# Mutating a Nanobody Against a Prophage Protein

The target is a prophage protein, or possibly one domain of it: MQIKVNNVQLVASPSEFRVTLLDLDDADSSVRTSDGRLNRDRVRVIRQIEIGWSALTTVQIKQILDAMEDVFFDFTFPDPKAGGYITRKMYVGDRPSPVAFERNGVLWWKDLKFTLTEQ

The starting binder is a nanobody (VHH): EVQLVESGGGLVQPGRSLTLSCAASGFIYGYPIMGWYRQAPGKQRELVAAIRSRRTHYADSVKGRFTISRDNAKNSIYLQMNSLRPEDTALYYCARIDPTPGSVRIVWGQGTQVTVSS

A model of the two together, with the target as the first chain:
Amino acid sequence: MQIKVNNVQLVASPSEFRVTLLDLDDADSSVRTSDGRLNRDRVRVIRQIEIGWSALTTVQIKQILDAMEDVFFDFTFPDPKAGGYITRKMYVGDRPSPVAFERNGVLWWKDLKFTLTEQ
Amino acid sequence: EVQLVESGGGLVQPGRSLTLSCAASGFIYGYPIMGWYRQAPGKQRELVAAIRSRRTHYADSVKGRFTISRDNAKNSIYLQMNSLRPEDTALYYCARIDPTPGSVRIVWGQGTQVTVSS
């Protein structure tokens, strides 16, 4: 799996990867008509991606976090609808909450997960 | 629910500056992306600038001329627009982008008109 952020391959392969297609029926939350109905114009279909890693070293997690620091970034991923790899401008939803643990003096990071949404 | 109110629009001459303000009301959870969009007559709404925490993003057409900033104490964002051009004429909207797994909600303000003409 060749996942890229701003055309640079991620340092570690994800252990979780899911592509969801969302219909944007109402891109304007305050859209109104003269008769009071919500006007629902389907704008487009976007991707939302759940991506995660079970365990990462400190070097690996830093590189992944740094790669996704921009407000928007280019994300290259395998898309089931396209039948191949596509690139879309994406952003991170909630901040990730990875869990640190240490064994024998070595620091590891578990459960890093992002929800990425197409711009 | 967050509501967004823009202010600061007006008529200005080319080459001048203008500052837009957007005040958010209501309680905000998490770290949403806040931004400015604009829509000229007959055109689609386009992103101008966005901010999340201390990171910013600008459309190429405004990079170097416009600056987005945030004042957390006032729950507000600002757009400083310098070296204005007639092509910047548009209705400017403040937006909050609030994604969750399985959905996306964008909260829009009412818009403030910016007109750049001689």
């Amino acid at each position: 799996m060749q996942i890229k952020v701003n055309n640079v391959q991620l340092v570690a392969s994800p252990s979780e990867f899911r592509v969801t297609l969302l219909d944007l029926d109402d891109a304007d939350s305050s859209v109104r008509t003269s008769d009071g109905r919500l006007n629902r114009d389907r704008v487009r279909v976007i991707r939302q991606i759940e991506i995660g890693w079970s365990a990462l070293t400190t070097v690996q997690i830093k590189q992944i976090l740094d790669a996704m620091e921009d407000v928007f970034f280019d994300f290259t991923f395998p898309d089931p609808k396209a039948g191949g790899y596509i690139t879309r401008k994406m952003y991170v939803g909630d901040r990730p909450s990875p869990v640190a643990f240490e064994r024998n003096g070595v620091l590891w990071w578990k459960d890093l997960k992002f929800t990425l949404t197409e711009q | 629910e967050v509501q967004l109110v823009e202010s600061g629009g007006g008529l200005v001459q080319p080459g001048r500056s203008l500052t837009l303000s957007c005040a958010a009301s209501g309680f905000i959870y998490g770290y949403p992306i806040m931004g400015w969009y604009r829509q000229a007559p007959g055109k689609q709404r386009e992103l101008v600038a966005a901010i999340r925490s201390r990171r910013t993003h600008y459309a190429d057409s405004v990079k170097g001329r416009f600056t987005i900033s945030r004042d957390n104490a006032k729950n507000s964002i600002y757009l400083q627009m310098n070296s204005l051009r007639p092509e910047d004429t548009a209705l400017y909207y403040c937006a909050r982008i609030d994604p969750t797994p399985g959905s996306v909600r964008i909260v829009w303000g009412q818009g403030t008109q910016v007109t750049v003409s001689s």

The site spans strands and loops of the target. Its Val71, Phe72 and Tyr91 offer a hydrophobic surface, which the nanobody covers with Ile33, Leu47, Ala50, His57, Ile97 and Pro99. Polar partners on the target include Gln48, the acidic Asp28 and Glu69, and the backbone of Val92 and Gly93.

Nothing here was assayed: all structures and effects on binding are a model's predictions. Each mutant is made from the incumbent, the best nanobody so far, and compared with it.

## 1. A50H, H57Y and I106S

These mutations are predicted to destabilize the complex greatly. In the incumbent's CDR2, Ala50 rests on target Phe72 and His57 on target Val71 and Phe72, while CDR3 Ile106 has no steady partner. The mutant cannot be placed reliably. Larger side chains may crowd the Phe72 surface, but no single mutation can be blamed.

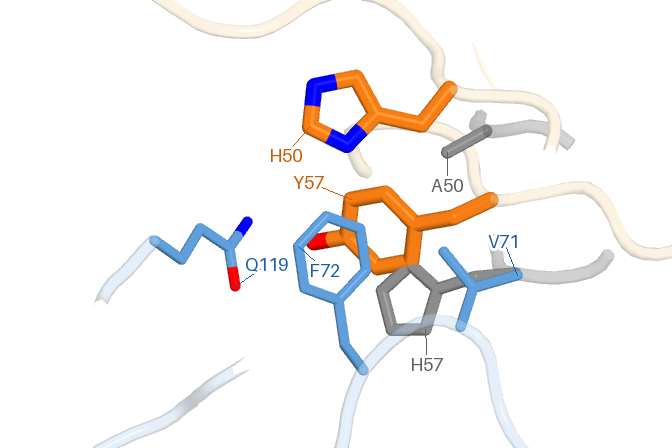
H57Y and A50H near target Val71, Phe72 and Gln119, with old side chains gray, new ones orange and target residues blue. Only one of the repeated predictions is pictured each time, with dashes for its possible hydrogen bonds; the text follows the consensus of the predictions, so the two can differ.

## 2. R52L, P99L and T100I

Strong destabilization is predicted for this trio. Binder Arg52 normally hydrogen-bonds to the backbone of target Val92 and Gly93, which a leucine side chain cannot do. Binder Pro99 lies against target Tyr91, and the Thr100 backbone bonds to target Gln48. With no dependable pose for the mutant, the fate of these contacts is unknown.

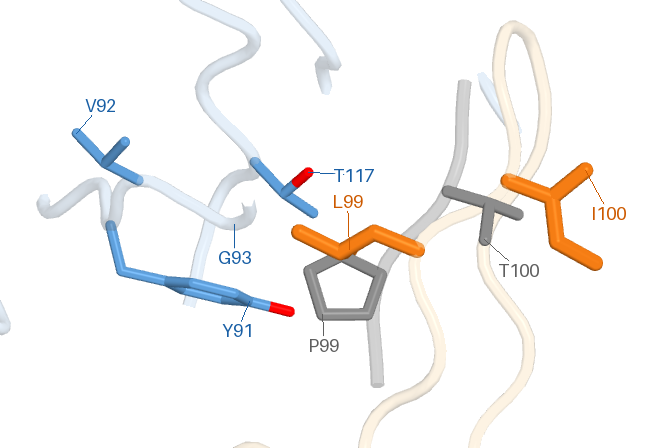
P99L and T100I beside target Tyr91, Val92, Gly93 and Thr117.

## 3. I97F

I97F is predicted to stabilize the complex, and the mutant becomes the incumbent. Isoleucine at this CDR3 position packs against target Tyr91 alone; phenylalanine reaches both Tyr91 and Phe72 as the pose shifts. The broader ring probably suits the space between the two target aromatics.

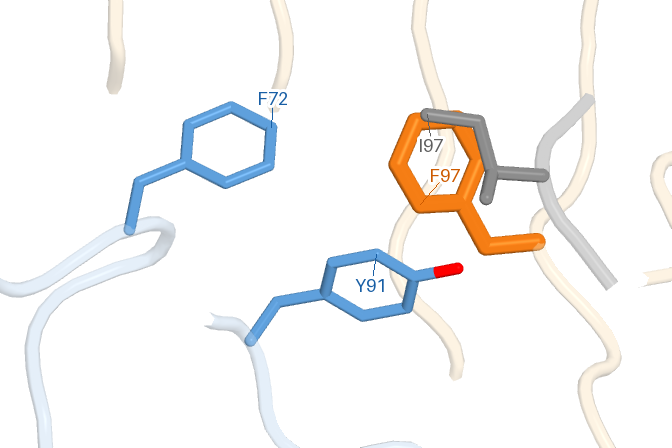
I97F with target Phe72 and Tyr91.

## 4. G30D, P32I and V104A

Together these are predicted to stabilize the complex, and all three are carried forward. Neither Asp30 nor Ile32 in CDR1 has a steady target contact. In CDR3, Val104 packed against target Leu24, Ile46 and Thr117, a surface that alanine only brushes. Binder Pro101 now meets target Asp94 and Arg52 bonds to the target Val92 backbone, while binder Pro99 and Thr100 lose contacts. This mixed exchange does not clearly explain the gain.

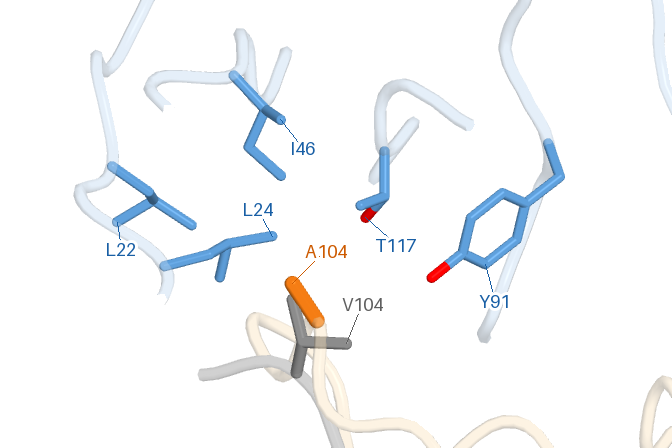
V104A among target Leu22, Leu24, Ile46, Tyr91 and Thr117.

## 5. I33E

This single mutation is predicted to destabilize the complex severely. Ile33 of CDR1 sits against target Val71 and Tyr91, and with glutamate there the nanobody finds no convincing pose. The likely cost is burying a charge on a hydrophobic surface with nothing to neutralize it.

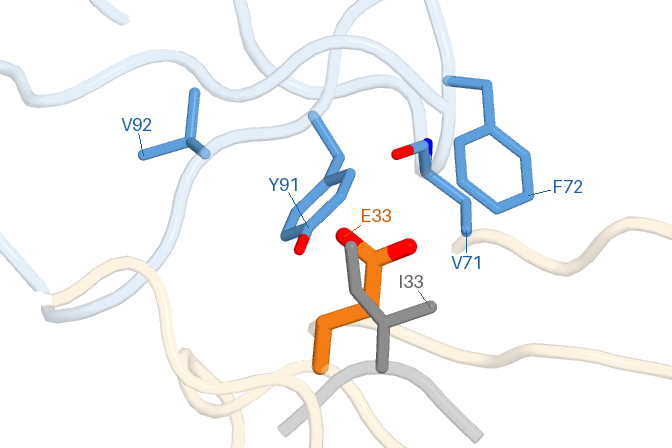
I33E near target Val71, Phe72, Tyr91 and Val92.

## 6. Y31K and A50S

The prediction for this pair is a much less stable complex. Binder Tyr31 lies against target Arg95, and Ala50 against target Phe72; the mutant's own placement is uncertain. Lysine could repel the arginine, and serine would bring a hydroxyl to a nonpolar contact. Either or both may matter.

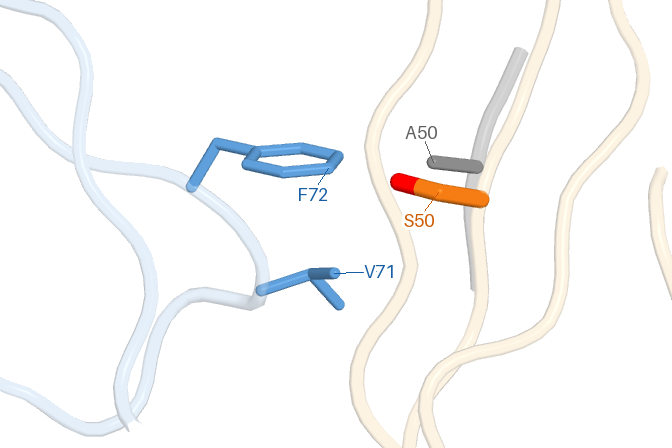
A50S beside target Val71 and Phe72.

## 7. A50M

A50M is predicted to destabilize the complex. Methionine keeps alanine's contact with target Phe72, and binder Tyr31 even gains contacts with target Asp94 and Pro96, so the contacts do not account for the loss. A tight, nonpolar space best filled by alanine would fit this result and the earlier histidine and serine mutants.

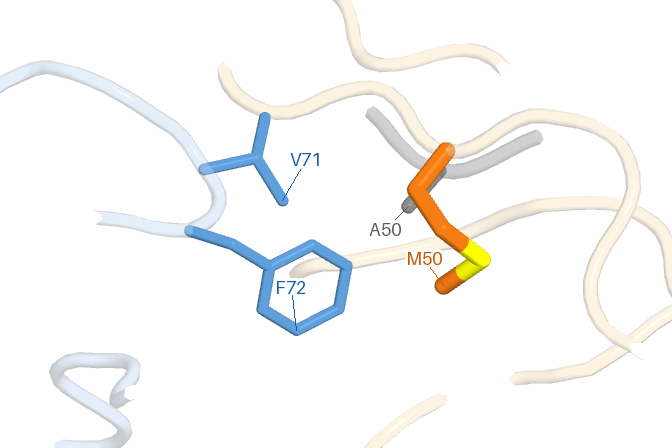
A50M beside target Val71 and Phe72.

## 8. R52I

A large destabilization is predicted for R52I. In the current incumbent, Arg52 of CDR2 hydrogen-bonds to the backbone of target Met68, Glu69, Asp70 and Val92. Isoleucine is shorter and has no side-chain donors, and the mutant lacks a trustworthy pose. Arginine appears to anchor the loop by reaching several backbone carbonyls.

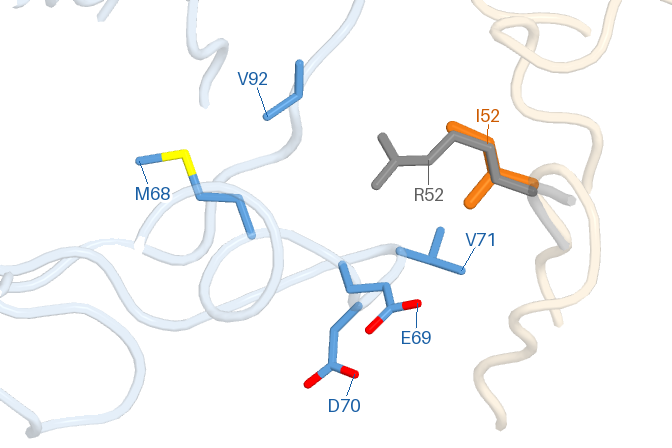
R52I, laid onto the earlier design's pose, with target Met68, Glu69, Asp70, Val71 and Val92.

## 9. R52S and T56G

This pair is predicted to destabilize the complex sharply. Binder Ser52 only grazes target Glu69 and Val71, replacing none of arginine's backbone bonds. Binder position 56 skims target Val71 before and after. Serine can donate a hydrogen bond, but is presumably too short to do so here.

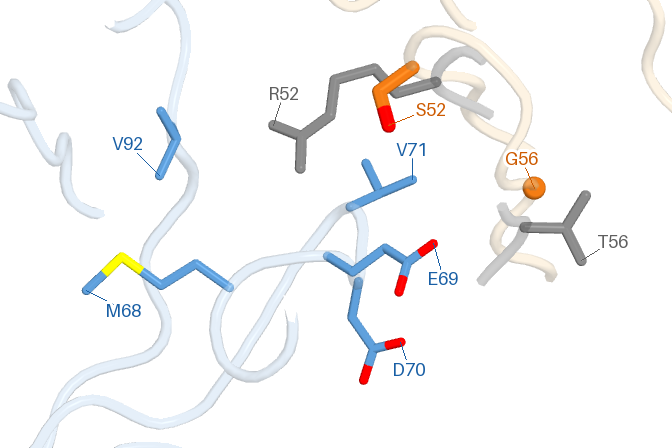
R52S and T56G near target Met68, Glu69, Asp70, Val71 and Val92.

## 10. R52L and T56P

These mutations leave the predicted complex far less stable. Binder Leu52 packs against target Val71 but loses the backbone bonds, and Pro56, like threonine, hardly reaches the target. Proline may also strain CDR2, yet every mutant lacking Arg52 has fared very poorly, suggesting that hydrophobic contact cannot replace the guanidinium group.

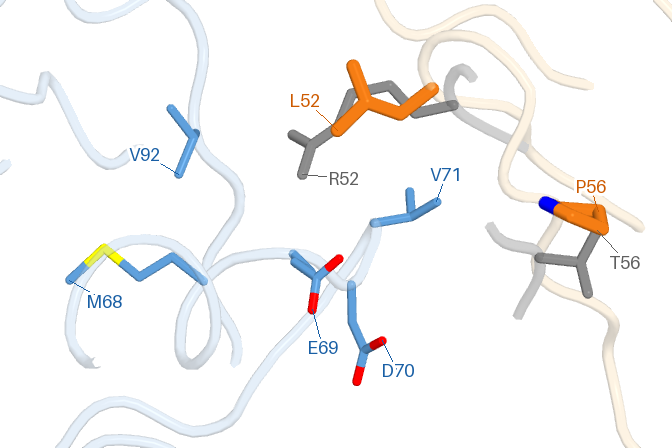
R52L and T56P near target Met68, Glu69, Asp70, Val71 and Val92.

## 11. I33P, S53A and A104V

The combination is predicted to destabilize the complex. Binder Val104 packs against target Leu22, Leu24 and Ile46, and Asp30 gains a salt bridge to target Arg95. However, binder Pro33 gives up isoleucine's close packing on target Val71 and Tyr91. Since binder position 53 has no steady contact either way, the proline is the likeliest cause, though it is not tested alone.

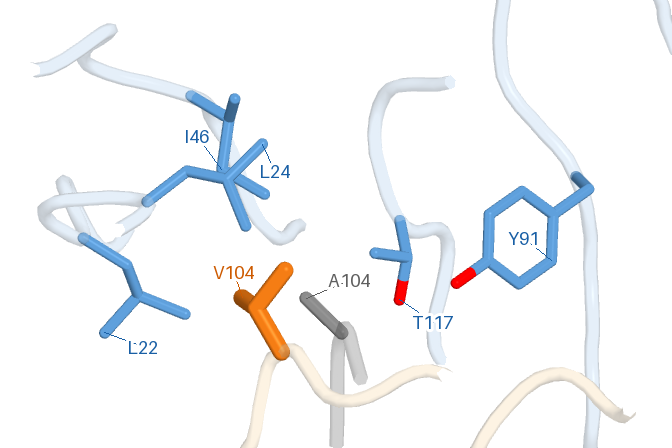
A104V among target Leu22, Leu24, Ile46, Tyr91 and Thr117.

## 12. I33W, R55K and P101A

Here the complex is predicted to be greatly destabilized. Binder Trp33 adds target Phe72 to its contacts, but binder Phe97 loses that same partner, as though the bulky indole displaces it. Binder Lys55 preserves the salt bridge to target Asp70. In CDR3, Ala101 loses proline's contact with target Asp94, and Gly102 no longer bonds to target Gln48.

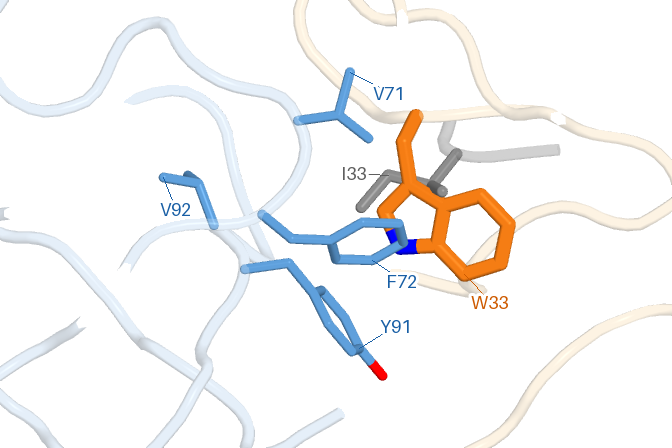
I33W with target Val71, Phe72, Tyr91 and Val92.

## 13. Y31N, T56Y and P99K

Destabilization is predicted for this mutant. Binder Lys99 forms a salt bridge with target Asp94, which proline scarcely reached, while Tyr56 remains peripheral. Against that, binder Asn31 only brushes target Arg95, and Arg52 loses its bonds to target Met68, Glu69 and Asp70. The new charge pair apparently does not repay the losses.

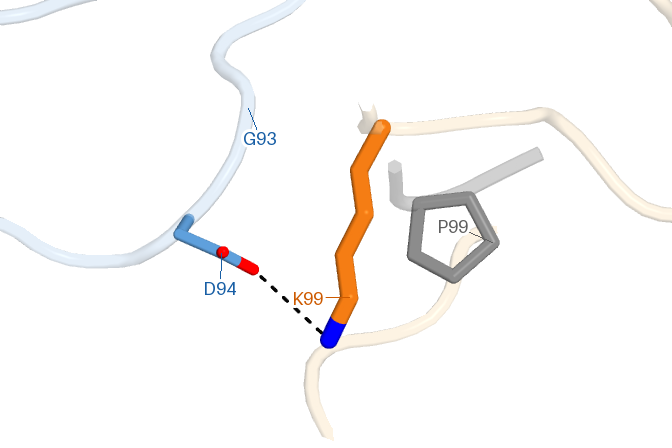
P99K beside target Gly93 and Asp94.

## 14. Y31L and I33L

The two leucines are predicted to destabilize the complex strongly. Binder Leu31 still meets target Arg95, though without an aromatic face. Binder Leu33 keeps target Val71 and Tyr91 and adds Phe72, which binder Phe97 again loses. The parallel with tryptophan suggests that shape matters at position 33 as well as hydrophobicity, although neither mutant isolates it.

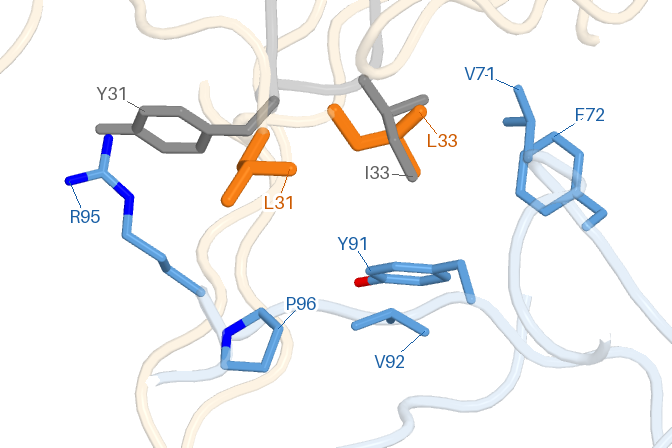
I33L and Y31L with target Val71, Phe72, Tyr91 and Arg95.

## 15. P99S and S103L

This pair is predicted to stabilize the complex, and both mutations join the incumbent. Binder Pro99 only skimmed target Gly93 and Asp94, whereas serine hydrogen-bonds to target Gln48 and Thr117 and packs against Tyr91. The backbones of binder Leu103 and Thr100 also gain bonds to Gln48. Binder Arg52 loses its bonds to target Met68, Glu69 and Asp70 but packs against Val92. Removing proline may let CDR3 settle around Gln48, though the two mutations cannot be separated.

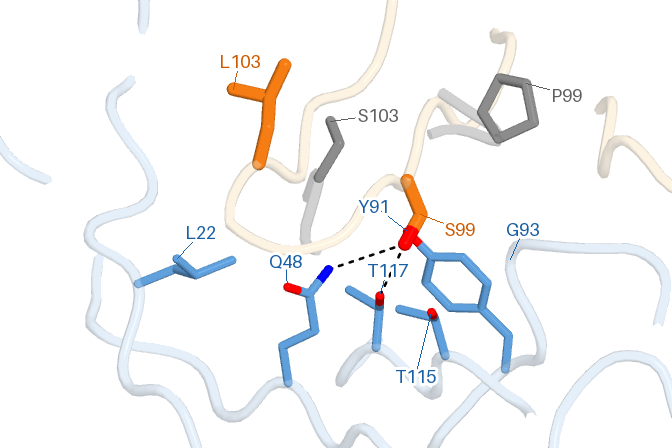
P99S and S103L, with the old binder laid onto the new pose, near target Leu22, Gln48, Tyr91 and Thr117.

## 16. Y31E, R55H and L103S

A less stable complex is predicted with these changes. Binder Glu31 forms a salt bridge with target Arg95 but loses tyrosine's packing on Asp94. Binder His55 hydrogen-bonds to target Glu69, where arginine made salt bridges to both Glu69 and Asp70. Binder Ser103 keeps the backbone bond to target Gln48. The lost ring and positive charge plausibly outweigh the new ion pair.

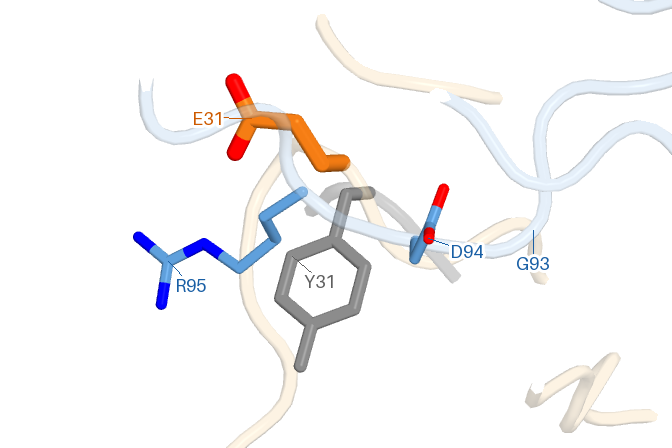
Y31E beside target Gly93, Asp94 and Arg95.

## 17. R55Y and G102V

These two mutations are predicted to destabilize the complex severely. Binder Tyr55 trades the salt bridges for a hydrogen bond to target Glu69, and Val102 loses glycine's backbone bond to target Gln48. The pose shifts: binder Arg52 regains backbone bonds, but Ser99 parts from target Gln48 and Tyr91. Glycine may permit a loop conformation that branched valine resists.

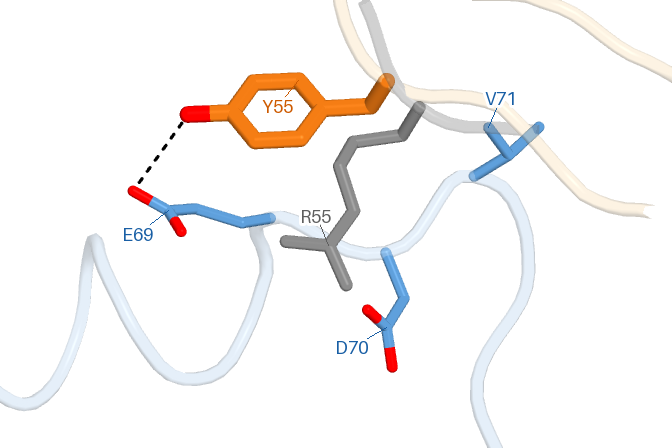
R55Y with target Glu69, Asp70 and Val71.

## 18. Y31I, F97V and L103D

For this trio, the predicted destabilization is large. Binder Ile31 keeps target Arg95 but loses Asp94, and Val97 keeps target Tyr91 but loses Phe72. Neither Asp103 nor Ser99 of the binder now bonds to target Gln48. Several regions suffer at once, although the loss at position 97 agrees with the earlier benefit of phenylalanine.

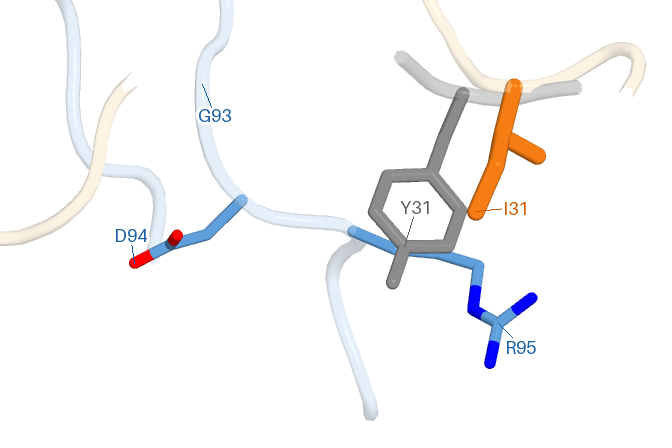
Y31I beside target Gly93, Asp94 and Arg95.

## 19. Y31N, D98N and L103I

This set is predicted to destabilize the complex. Binder Asn98 gains a backbone hydrogen bond with target Tyr91, and Ile103 retains the one to target Gln48. Yet binder Asn31 makes only glancing contact with target Asp94 and Arg95, Ser99 loses its bond to Gln48, and Pro101 leaves target Glu50. As in mutant 13, the missing tyrosine ring is a plausible contributor.

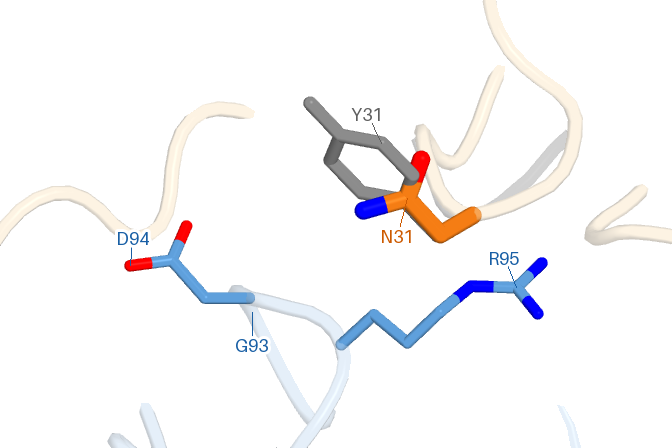
Y31N beside target Gly93, Asp94 and Arg95.

## The final design

Mutant 15 is the best of the series. It carries G30D, P32I, I97F, P99S, S103L and V104A, and its complex is predicted to be far more stable than the starting one, with a confidently modelled interface.

Its sequence is: EVQLVESGGGLVQPGRSLTLSCAASGFIYDYIIMGWYRQAPGKQRELVAAIRSRRTHYADSVKGRFTISRDNAKNSIYLQMNSLRPEDTALYYCARFDSTPGLARIVWGQGTQVTVSS

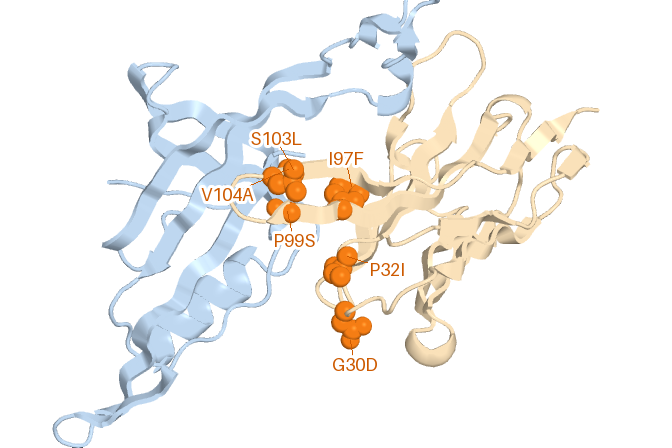
The whole final complex, with the target pale blue, the binder pale orange and side chains that differ from the start as orange spheres.

## What this target wants from a binder

The predictions favor closely fitted nonpolar side chains over target Val71, Phe72 and Tyr91: isoleucine at binder position 33, a small alanine at 50 and an aromatic phenylalanine at 97, alongside Leu47 and His57.

Around this core, they favor a long arginine at binder position 52 to reach the target near Val92, and another at 55 to pair with target Glu69 and Asp70. Tyrosine is preferred at binder position 31, against target Asp94 and Arg95, although positions 31 and 55 were changed only in combination. Framework Arg45 pairs with target Asp28 but was never varied. In CDR3, the favored arrangement bonds to target Gln48 through the small, polar Ser99 and the backbones of Thr100, Gly102 and Leu103.

The predictions argue against charge or altered shape at binder position 33, bulk at 50, a smaller side chain at 97, any tested replacement of Arg52, and changes that draw CDR3 away from target Gln48. An added salt bridge is not enough when existing packing is lost along with it.